User: The target is a YHS domain-containing protein from Desulfobacterales: MLNPSLKMKKRCLTGVLMLAWLTIATAPGIALDNINKSNHGVAIKGYDPVAYHTEGRPVKGKKEYSSKWNDAEWYFANEENRNMFAGNPERYAPQYGGYCARSLSTTGRPAGVDPETFRIIDGKLYLNWDAEAADRFEARAAENIKIADLNWEKLTRKR

The starting design is a 93-residue minibinder: NPDGPPTEEEKRDIQILKDDIEYFKNFKFKDVKTPEEFEQHKKIAEQKYDVAVILYQASENRKVKAKFAEQRNNFAKFLIKLHYRLEDIEAAQ

In silico complex, binder last:
Amino acid sequence: MLNPSLKMKKRCLTGVLMLAWLTIATAPGIALDNINKSNHGVAIKGYDPVAYHTEGRPVKGKKEYSSKWNDAEWYFANEENRNMFAGNPERYAPQYGGYCARSLSTTGRPAGVDPETFRIIDGKLYLNWDAEAADRFEARAAENIKIADLNWEKLTRKR
Amino acid sequence: NPDGPPTEEEKRDIQILKDDIEYFKNFKFKDVKTPEEFEQHKKIAEQKYDVAVILYQASENRKVKAKFAEQRNNFAKFLIKLHYRLEDIEAAQ
């Protein structure tokens, strides 16, 4: 078992790293959308966030069944799912804005997802980049969720 | 105009993507054998991720922004896989 403090003891600085330090220090916090959405504003590639919970599988939504929430357009497979989401979006929305849960639990940096790779853990929806990321996230779920929650709060608190 | 041709500055910024592609093509995760090597590559990838985000923010052209968003995701995936490698090294000890 790796000692977590050992992996944080050293900072390797190269010429490229020194330049990135300067740009990071002067840049505002990443202008990241609160929701993982396309350039056209559609959340999580148009997948229905309710269907993960009710049907236990990924289902693509349809534009005619949509709802706007948290500065994103959410698509649903049917009117019932849209109404369920509109009534309680936080219950059904993916954690971390629909960004990759594994990435938040390791690097603390938002990443894209494959909406086909999902996990429901304690009633909450987690999306990941691929099946291996999802498996590794779930394998130590309590620890990974704690870390990802802290990192997500840091990213969204400064907004 | 976000749907027009890229600016000259945006064209220069796209060259950064080509350098990043070269880094990915030549990288082998199996060559990371120590936590120190992990940290070195982690820092490089974190910096490249952050540059991609900055260039995304600075770009107006939708296609250019999409290229930088894609590169951001590529480095995020690279970082995830780098952590897989560290975990595998630790499990083998």
């Amino acid at each position: 078992m790796l000692n977590p403090s050992l992996k944080m003891k050293k900072r390797c600085l190269t010429g490229v790293l020194m330049l990135a330090w300067l740009t990071i220090a002067t840049a505002p916090g990443i202008a990241l959308d609160n929701i993982n959405k396309s350039n056209h504003g559609v959340a999580i590639k148009g997948y229905d966030p309710v269907a993960y919970h009710t049907e236990g599988r990924p289902v693509k939504g349809k534009k005619e069944y949509s709802s706007k929430w948290n500065d994103a357009e959410w698509y649903f497979a049917n009117e019932e799912n849209r109404n369920m989401f509109a009534g309680n979006p936080e219950r059904y929305a993916p954690q971390y804005g629909g960004y990759c849960a594994r990435s938040l639990s390791t690097t603390g940096r938002p990443a894209g997802v494959d909406p086909e790779t999902f996990r429901i853990i304690d009633g909450k929806l987690y999306l990941n980049w691929d099946a291996e990321a999802a498996d590794r996230f779930e394998a130590r779920a309590a620890e990974n969720i704690k870390i990802a929650d802290l990192n997500w709060e840091k990213l969204t608190r400064k907004r | 105009n976000p749907d027009g041709p890229p600016t000259e500055e945006e064209k220069r910024d796209i060259q950064i993507l080509k350098d990043d592609i070269e880094y990915f093509k030549n990288f082998k995760f199996k060559d990371v054998k120590t936590p120190e090597e992990f940290e070195q590559h982690k820092k490089i990838a974190e910096q490249k991720y952050d540059v991609a985000v900055i260039l995304y923010q600075a770009s107006e052209n939708r296609k250019v922004k999409a290229k930088f968003a894609e590169q951001r995701n590529n480095f995020a995936k690279f970082l995830i896989k780098l952590h897989y490698r560290l975990e595998d090294i630790e499990a083998a000890q």

Where do they meet?

Reply: The binder's second helix lies against the target's hydrophobic A20, I24 and I30 and a loop bearing R109. Its third helix crosses target T107 and W129 and reaches the positively charged R102 and R136. Every structure and binding effect here is computed, not measured.

User: What happens with the substitutions E46K and Y84Q?

Reply: Computed binding goes down sharply. Binder E46 forms a salt bridge with target R109, while Y84 rests against target E132, A133 and R136. This candidate has no reliable pose. Charge repulsion and lost aromatic packing are both plausible, but cannot be separated.

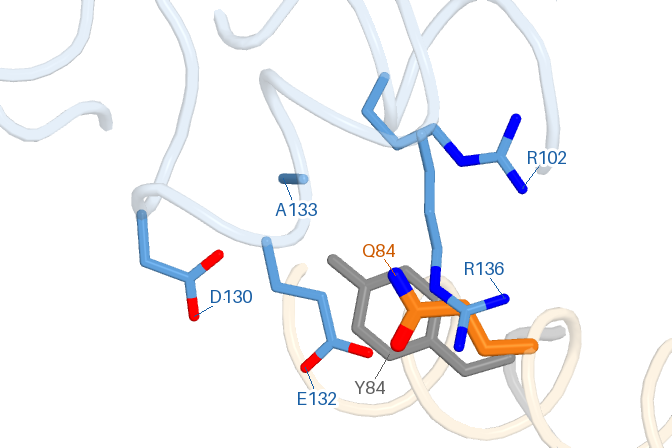
Y84Q overlaid on the earlier pose, with the old side chain gray, the new orange, and target residues including E132 and R136 blue. Here and below, any dashes link polar atoms that lie close in one sampled model; only those that persist from model to model count as bonds in the text.

User: And A76L?

Reply: Predicted binding is about the same, so the starting design remains the current lead. Alanine touches target A111, and leucine also reaches T107 and R109. However, the binder shifts and loses hydrogen bonds to the target backbone at P110 and G112, perhaps cancelling the gain.

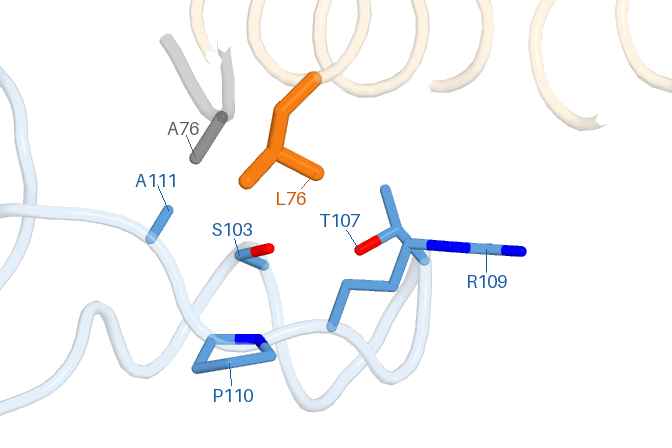
A76L beside target T107, R109 and A111.

User: What about Y49R with K77Y?

Reply: Predicted binding is weaker. Binder Y49 lies against target R109 and hydrogen-bonds to the P110 backbone, while binder K77 leans on target W129. The candidate cannot be placed with confidence, and either substitution could be responsible.

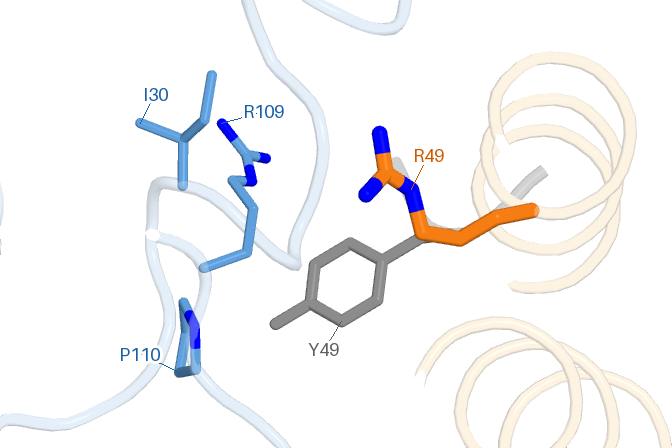
Y49R near target I30, R109 and P110.

User: Y49K on its own?

Reply: Computed binding drops steeply, and no dependable pose emerges. The tyrosine's packing and hydrogen bond probably matter, and a positive side chain may be unwelcome beside target R109.

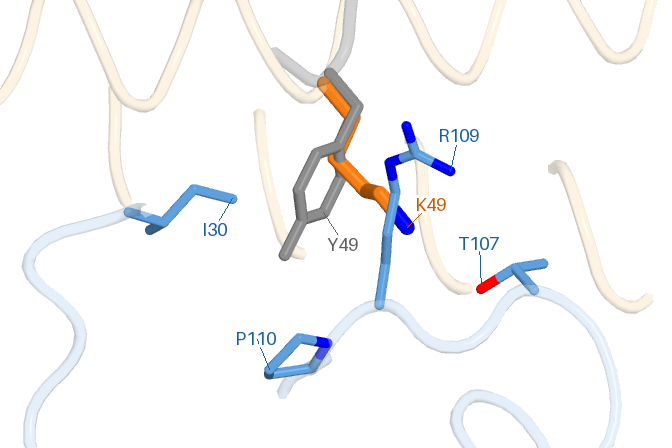
Y49K overlaid on the earlier pose near target R109 and P110.

User: How do K77Q and E87N fare?

Reply: Computed binding goes down. The pair replaces the lysine against target W129 and removes the charge that pairs with target R102 and R136. Losing those salt bridges could explain it, though the new contacts are uncertain and neither substitution is isolated.

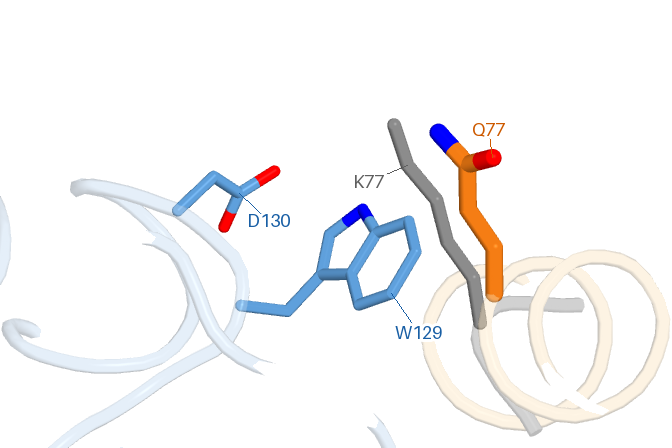
K77Q overlaid on the earlier pose beside target W129 and D130.

User: What does Y84P do?

Reply: Predicted binding is much weaker, with no trustworthy pose. Proline removes the ring that lies against target E132, A133 and R136 and, lacking a backbone amide hydrogen, may also disrupt the binder's third helix.

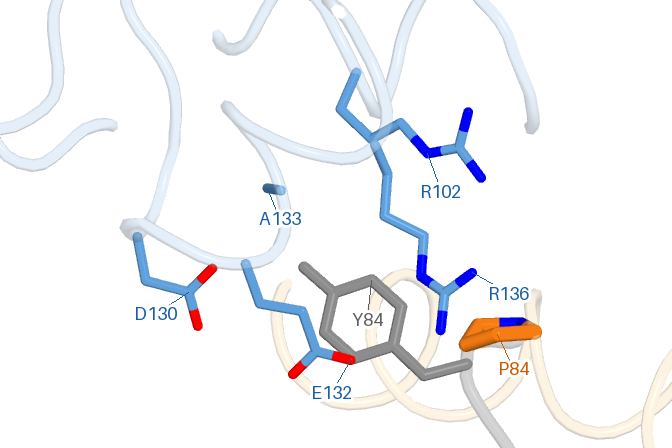
Y84P near target E132, A133 and R136.

User: And Q47L?

Reply: Computed binding goes up, making this the current lead. Glutamine touches target V16 and A20, whereas leucine meets W21, a suitable hydrophobic partner. The binder also shifts, bringing its Y49 against target P110 and letting its Q57 hydrogen-bond to the backbone of target A31, so the benefit may be indirect.

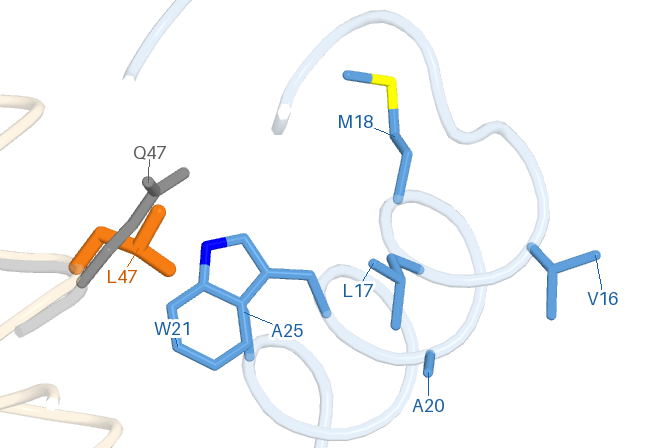
Q47L among target V16, A20 and W21.

User: What about I54Y and Y56K?

Reply: Predicted binding is far weaker. In the current lead, binder I54 contacts target I24, and binder Y56 hydrogen-bonds to target D33. Crowding at 54 or losing that bond might be responsible, but there is no reliable pose to tell.

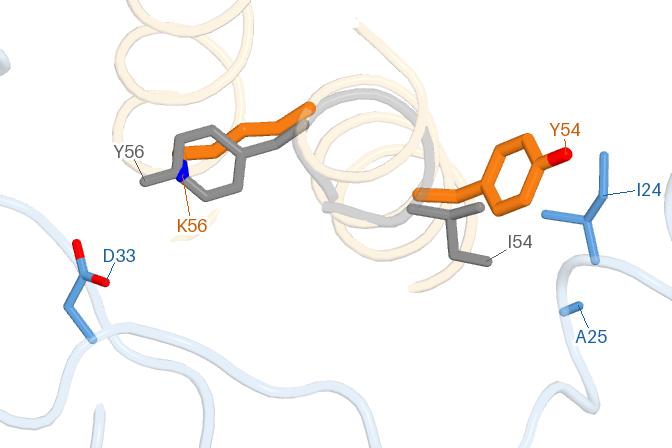
I54Y and Y56K overlaid on the earlier pose near target I24 and D33.

User: How does Y84D fare?

Reply: Computed binding rises sharply, and the current lead now carries Q47L and Y84D. Tyrosine offers packing and hydrogen bonds to target D130 and the A133 backbone. In a shifted pose, aspartate instead forms salt bridges with target R102 and R136. Pairing with both arginines apparently outweighs sitting near the target's negative E132.

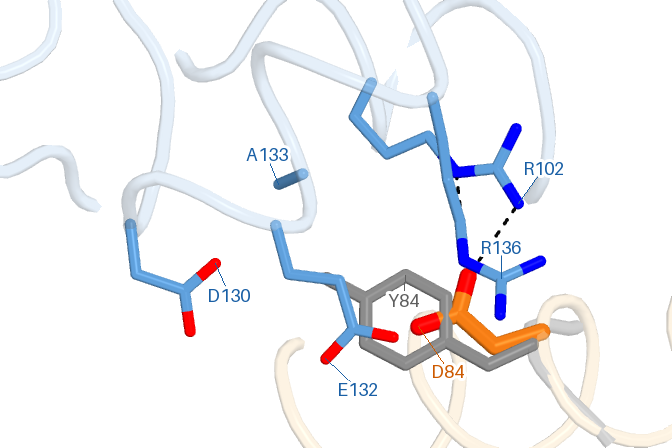
Y84D beside target R102, E132 and R136.

User: And H83Y?

Reply: Predicted binding hardly changes. Either ring lies against target T106 and T107, so tyrosine seems to add nothing, and histidine stays.

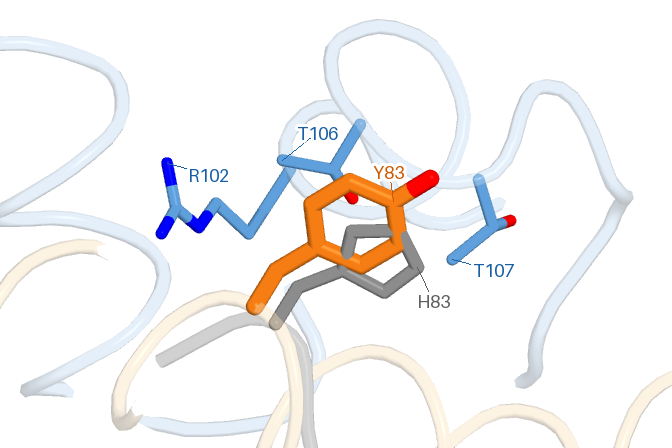
H83Y beside target T106 and T107.

User: What does Q57N do?

Reply: It leaves computed binding about level and is not kept. The pose moves, but both amides only graze target I30 and A31, suggesting little depends on their length.

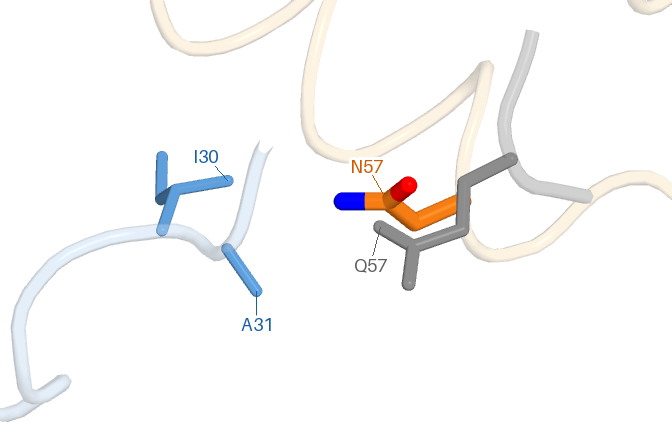
Q57N near target I30 and A31.

User: D50S together with D84N?

Reply: Predicted binding is weaker. Binder D50 has a salt bridge to target R109, which serine scarcely reaches. At binder position 84, asparagine makes hydrogen bonds to target R102 and R136 in place of salt bridges, and the pose shifts. Lost charge pairing is the likely cost, though this candidate cannot show where.

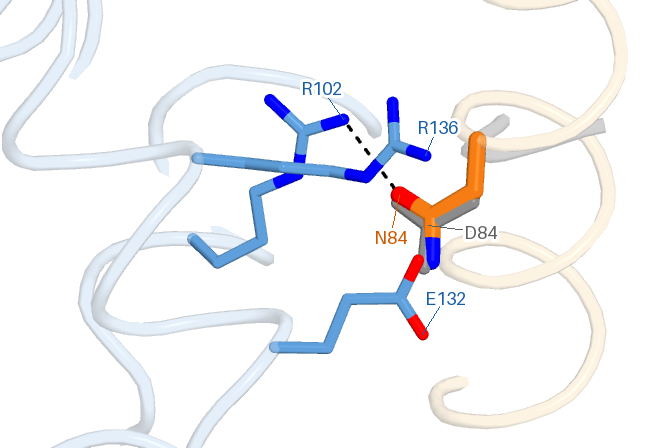
D84N beside target R102, E132 and R136.

User: What about D84E?

Reply: Computed binding goes down. Glutamate keeps the salt bridge to target R136 and remains near E132, but loses the bridge to R102. The charge is unchanged, so aspartate's shorter reach probably suits this spot better.

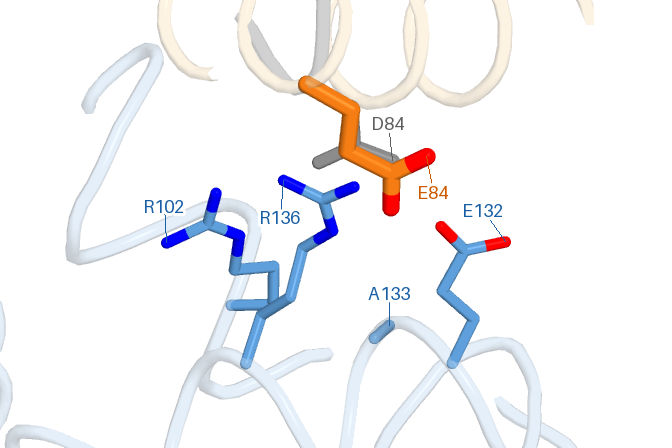
D84E near target R102, E132 and R136.

User: And L47Q with K77H?

Reply: Predicted binding is stronger, and this becomes the current lead, retaining D84. Histidine lies against target W129 as lysine does, and adds a hydrogen bond to it. Binder L47, by now against target A20, reverts to a glutamine that only brushes W21. The new hydrogen bond is an appealing explanation, but the pose shifts and the substitutions come together.

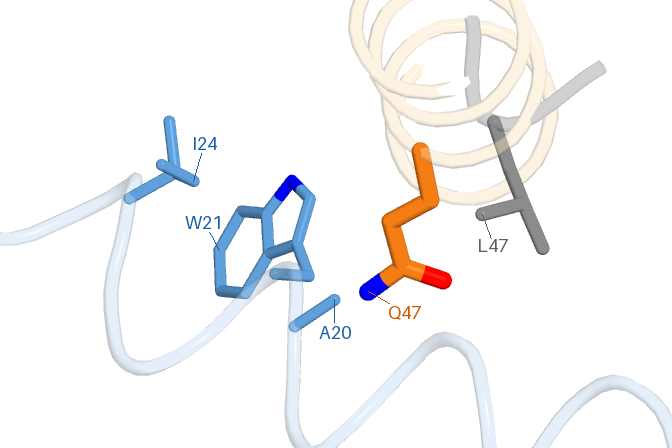
L47Q near target A20, W21 and I24.

User: How does D50T fare?

Reply: Computed binding holds about steady, and aspartate stays. Threonine gives up the salt bridge to target R109, and binder I54 leaves target I24, while binder E87 gains a bridge to target R140. That may compensate, and it suggests the charge at 50 is dispensable.

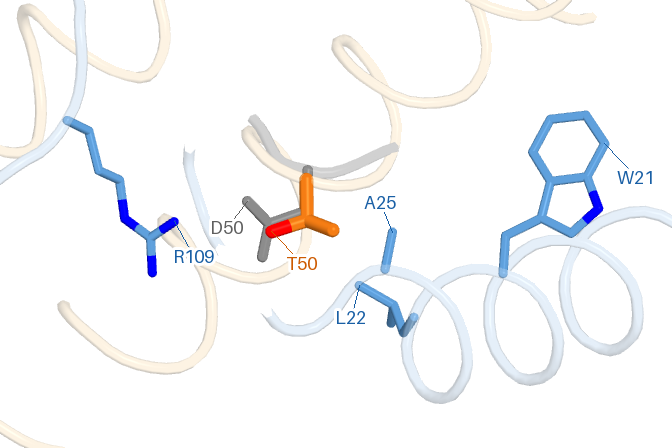
D50T near target W21 and R109.

User: What about N73K and H77R?

Reply: Predicted binding is much weaker. Binder N73 hydrogen-bonds to the backbone of target G112, and binder H77 to target W129. Both bonds disappear: lysine only skims W129, although arginine still rests on it. The binder shifts, also losing its hydrogen bond to target P110 and contacts with target L32 and I24. Two long, positive side chains may fit poorly here.

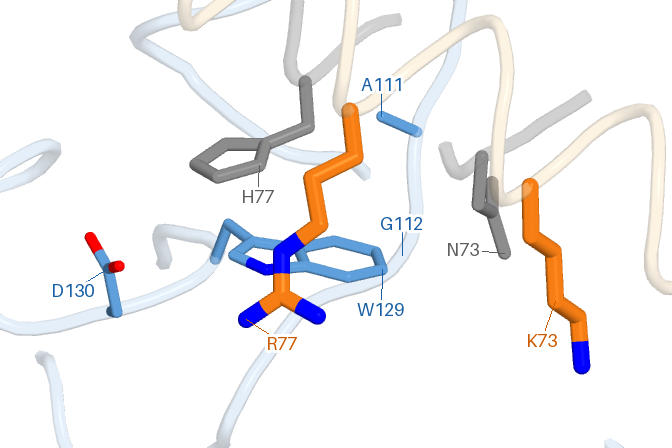
N73K and H77R near target G112 and W129.

User: And D50E?

Reply: Computed binding is essentially unchanged, so it is not adopted. Either acid forms the salt bridge with target R109, so length seems less critical here than at binder position 84.

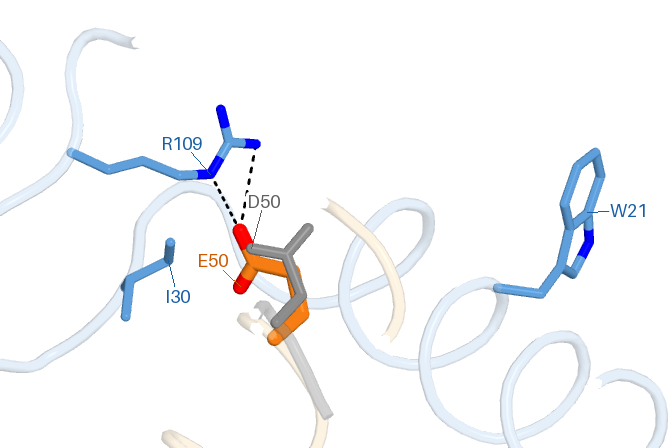
D50E near target W21, I30 and R109.

User: A66S with L79Q?

Reply: Predicted binding stays about the same, and the current lead stands. Serine makes less contact with target N39 than alanine does, while glutamine rests on target T107 as leucine does. Both positions appear to tolerate these polar replacements.

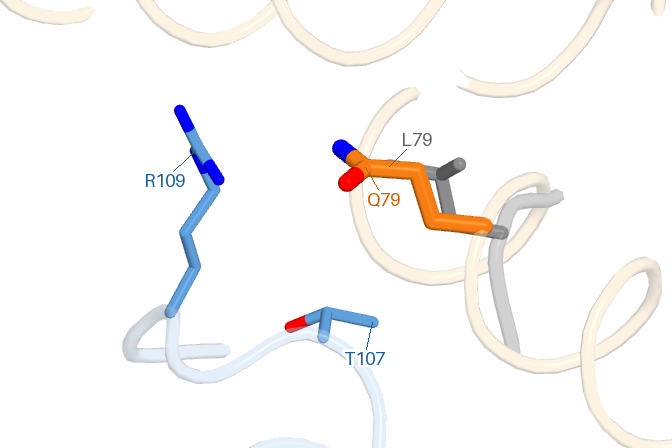
L79Q beside target T107 and R109.

User: Which design comes out best overall?

Reply: The one carrying K77H and Y84D, with position 47 back to glutamine. Its predicted binding is far stronger than the starting design's, and its interface is modelled with confidence.

Its sequence is: NPDGPPTEEEKRDIQILKDDIEYFKNFKFKDVKTPEEFEQHKKIAEQKYDVAVILYQASENRKVKAKFAEQRNNFAHFLIKLHDRLEDIEAAQ

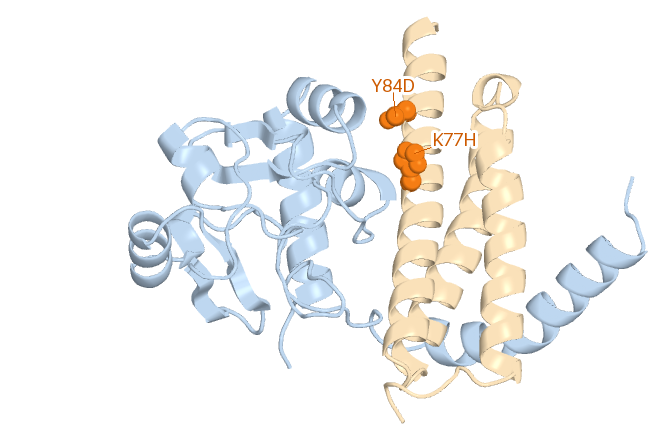
The final complex, with the target pale blue, the binder pale orange, and the K77H and Y84D side chains as orange spheres.

User: What does this target want from a binder?

Reply: The predictions favor acidic side chains facing the target's arginines. The clearest case is aspartate at binder position 84, which pairs with both target R102 and R136, supported by binder E87 and D88. Binder E46 and D50 pair with target R109, although position 50 also accepts threonine or glutamate.

They also favor side chains that combine packing with a hydrogen bond: binder Y49 at target R109 and P110, binder N73 at target G112 and W129, and binder H77 at W129. The evidence for 73 and 77 comes only from paired substitutions. Hydrophobic binder V51, V53 and I54 cover target L17, I30, L32 and I24, while binder positions 57, 66, 76, 79 and 83 tolerate the replacements tried without clear gain.

The predictions argue against lysine at binder position 49, and against proline or the longer glutamate at 84. Less certainly, because they come in pairs, they disfavor reversing the charge at 46, neutralizing 84 or 87, combining tyrosine at 54 with lysine at 56, and placing long positive side chains at both 73 and 77.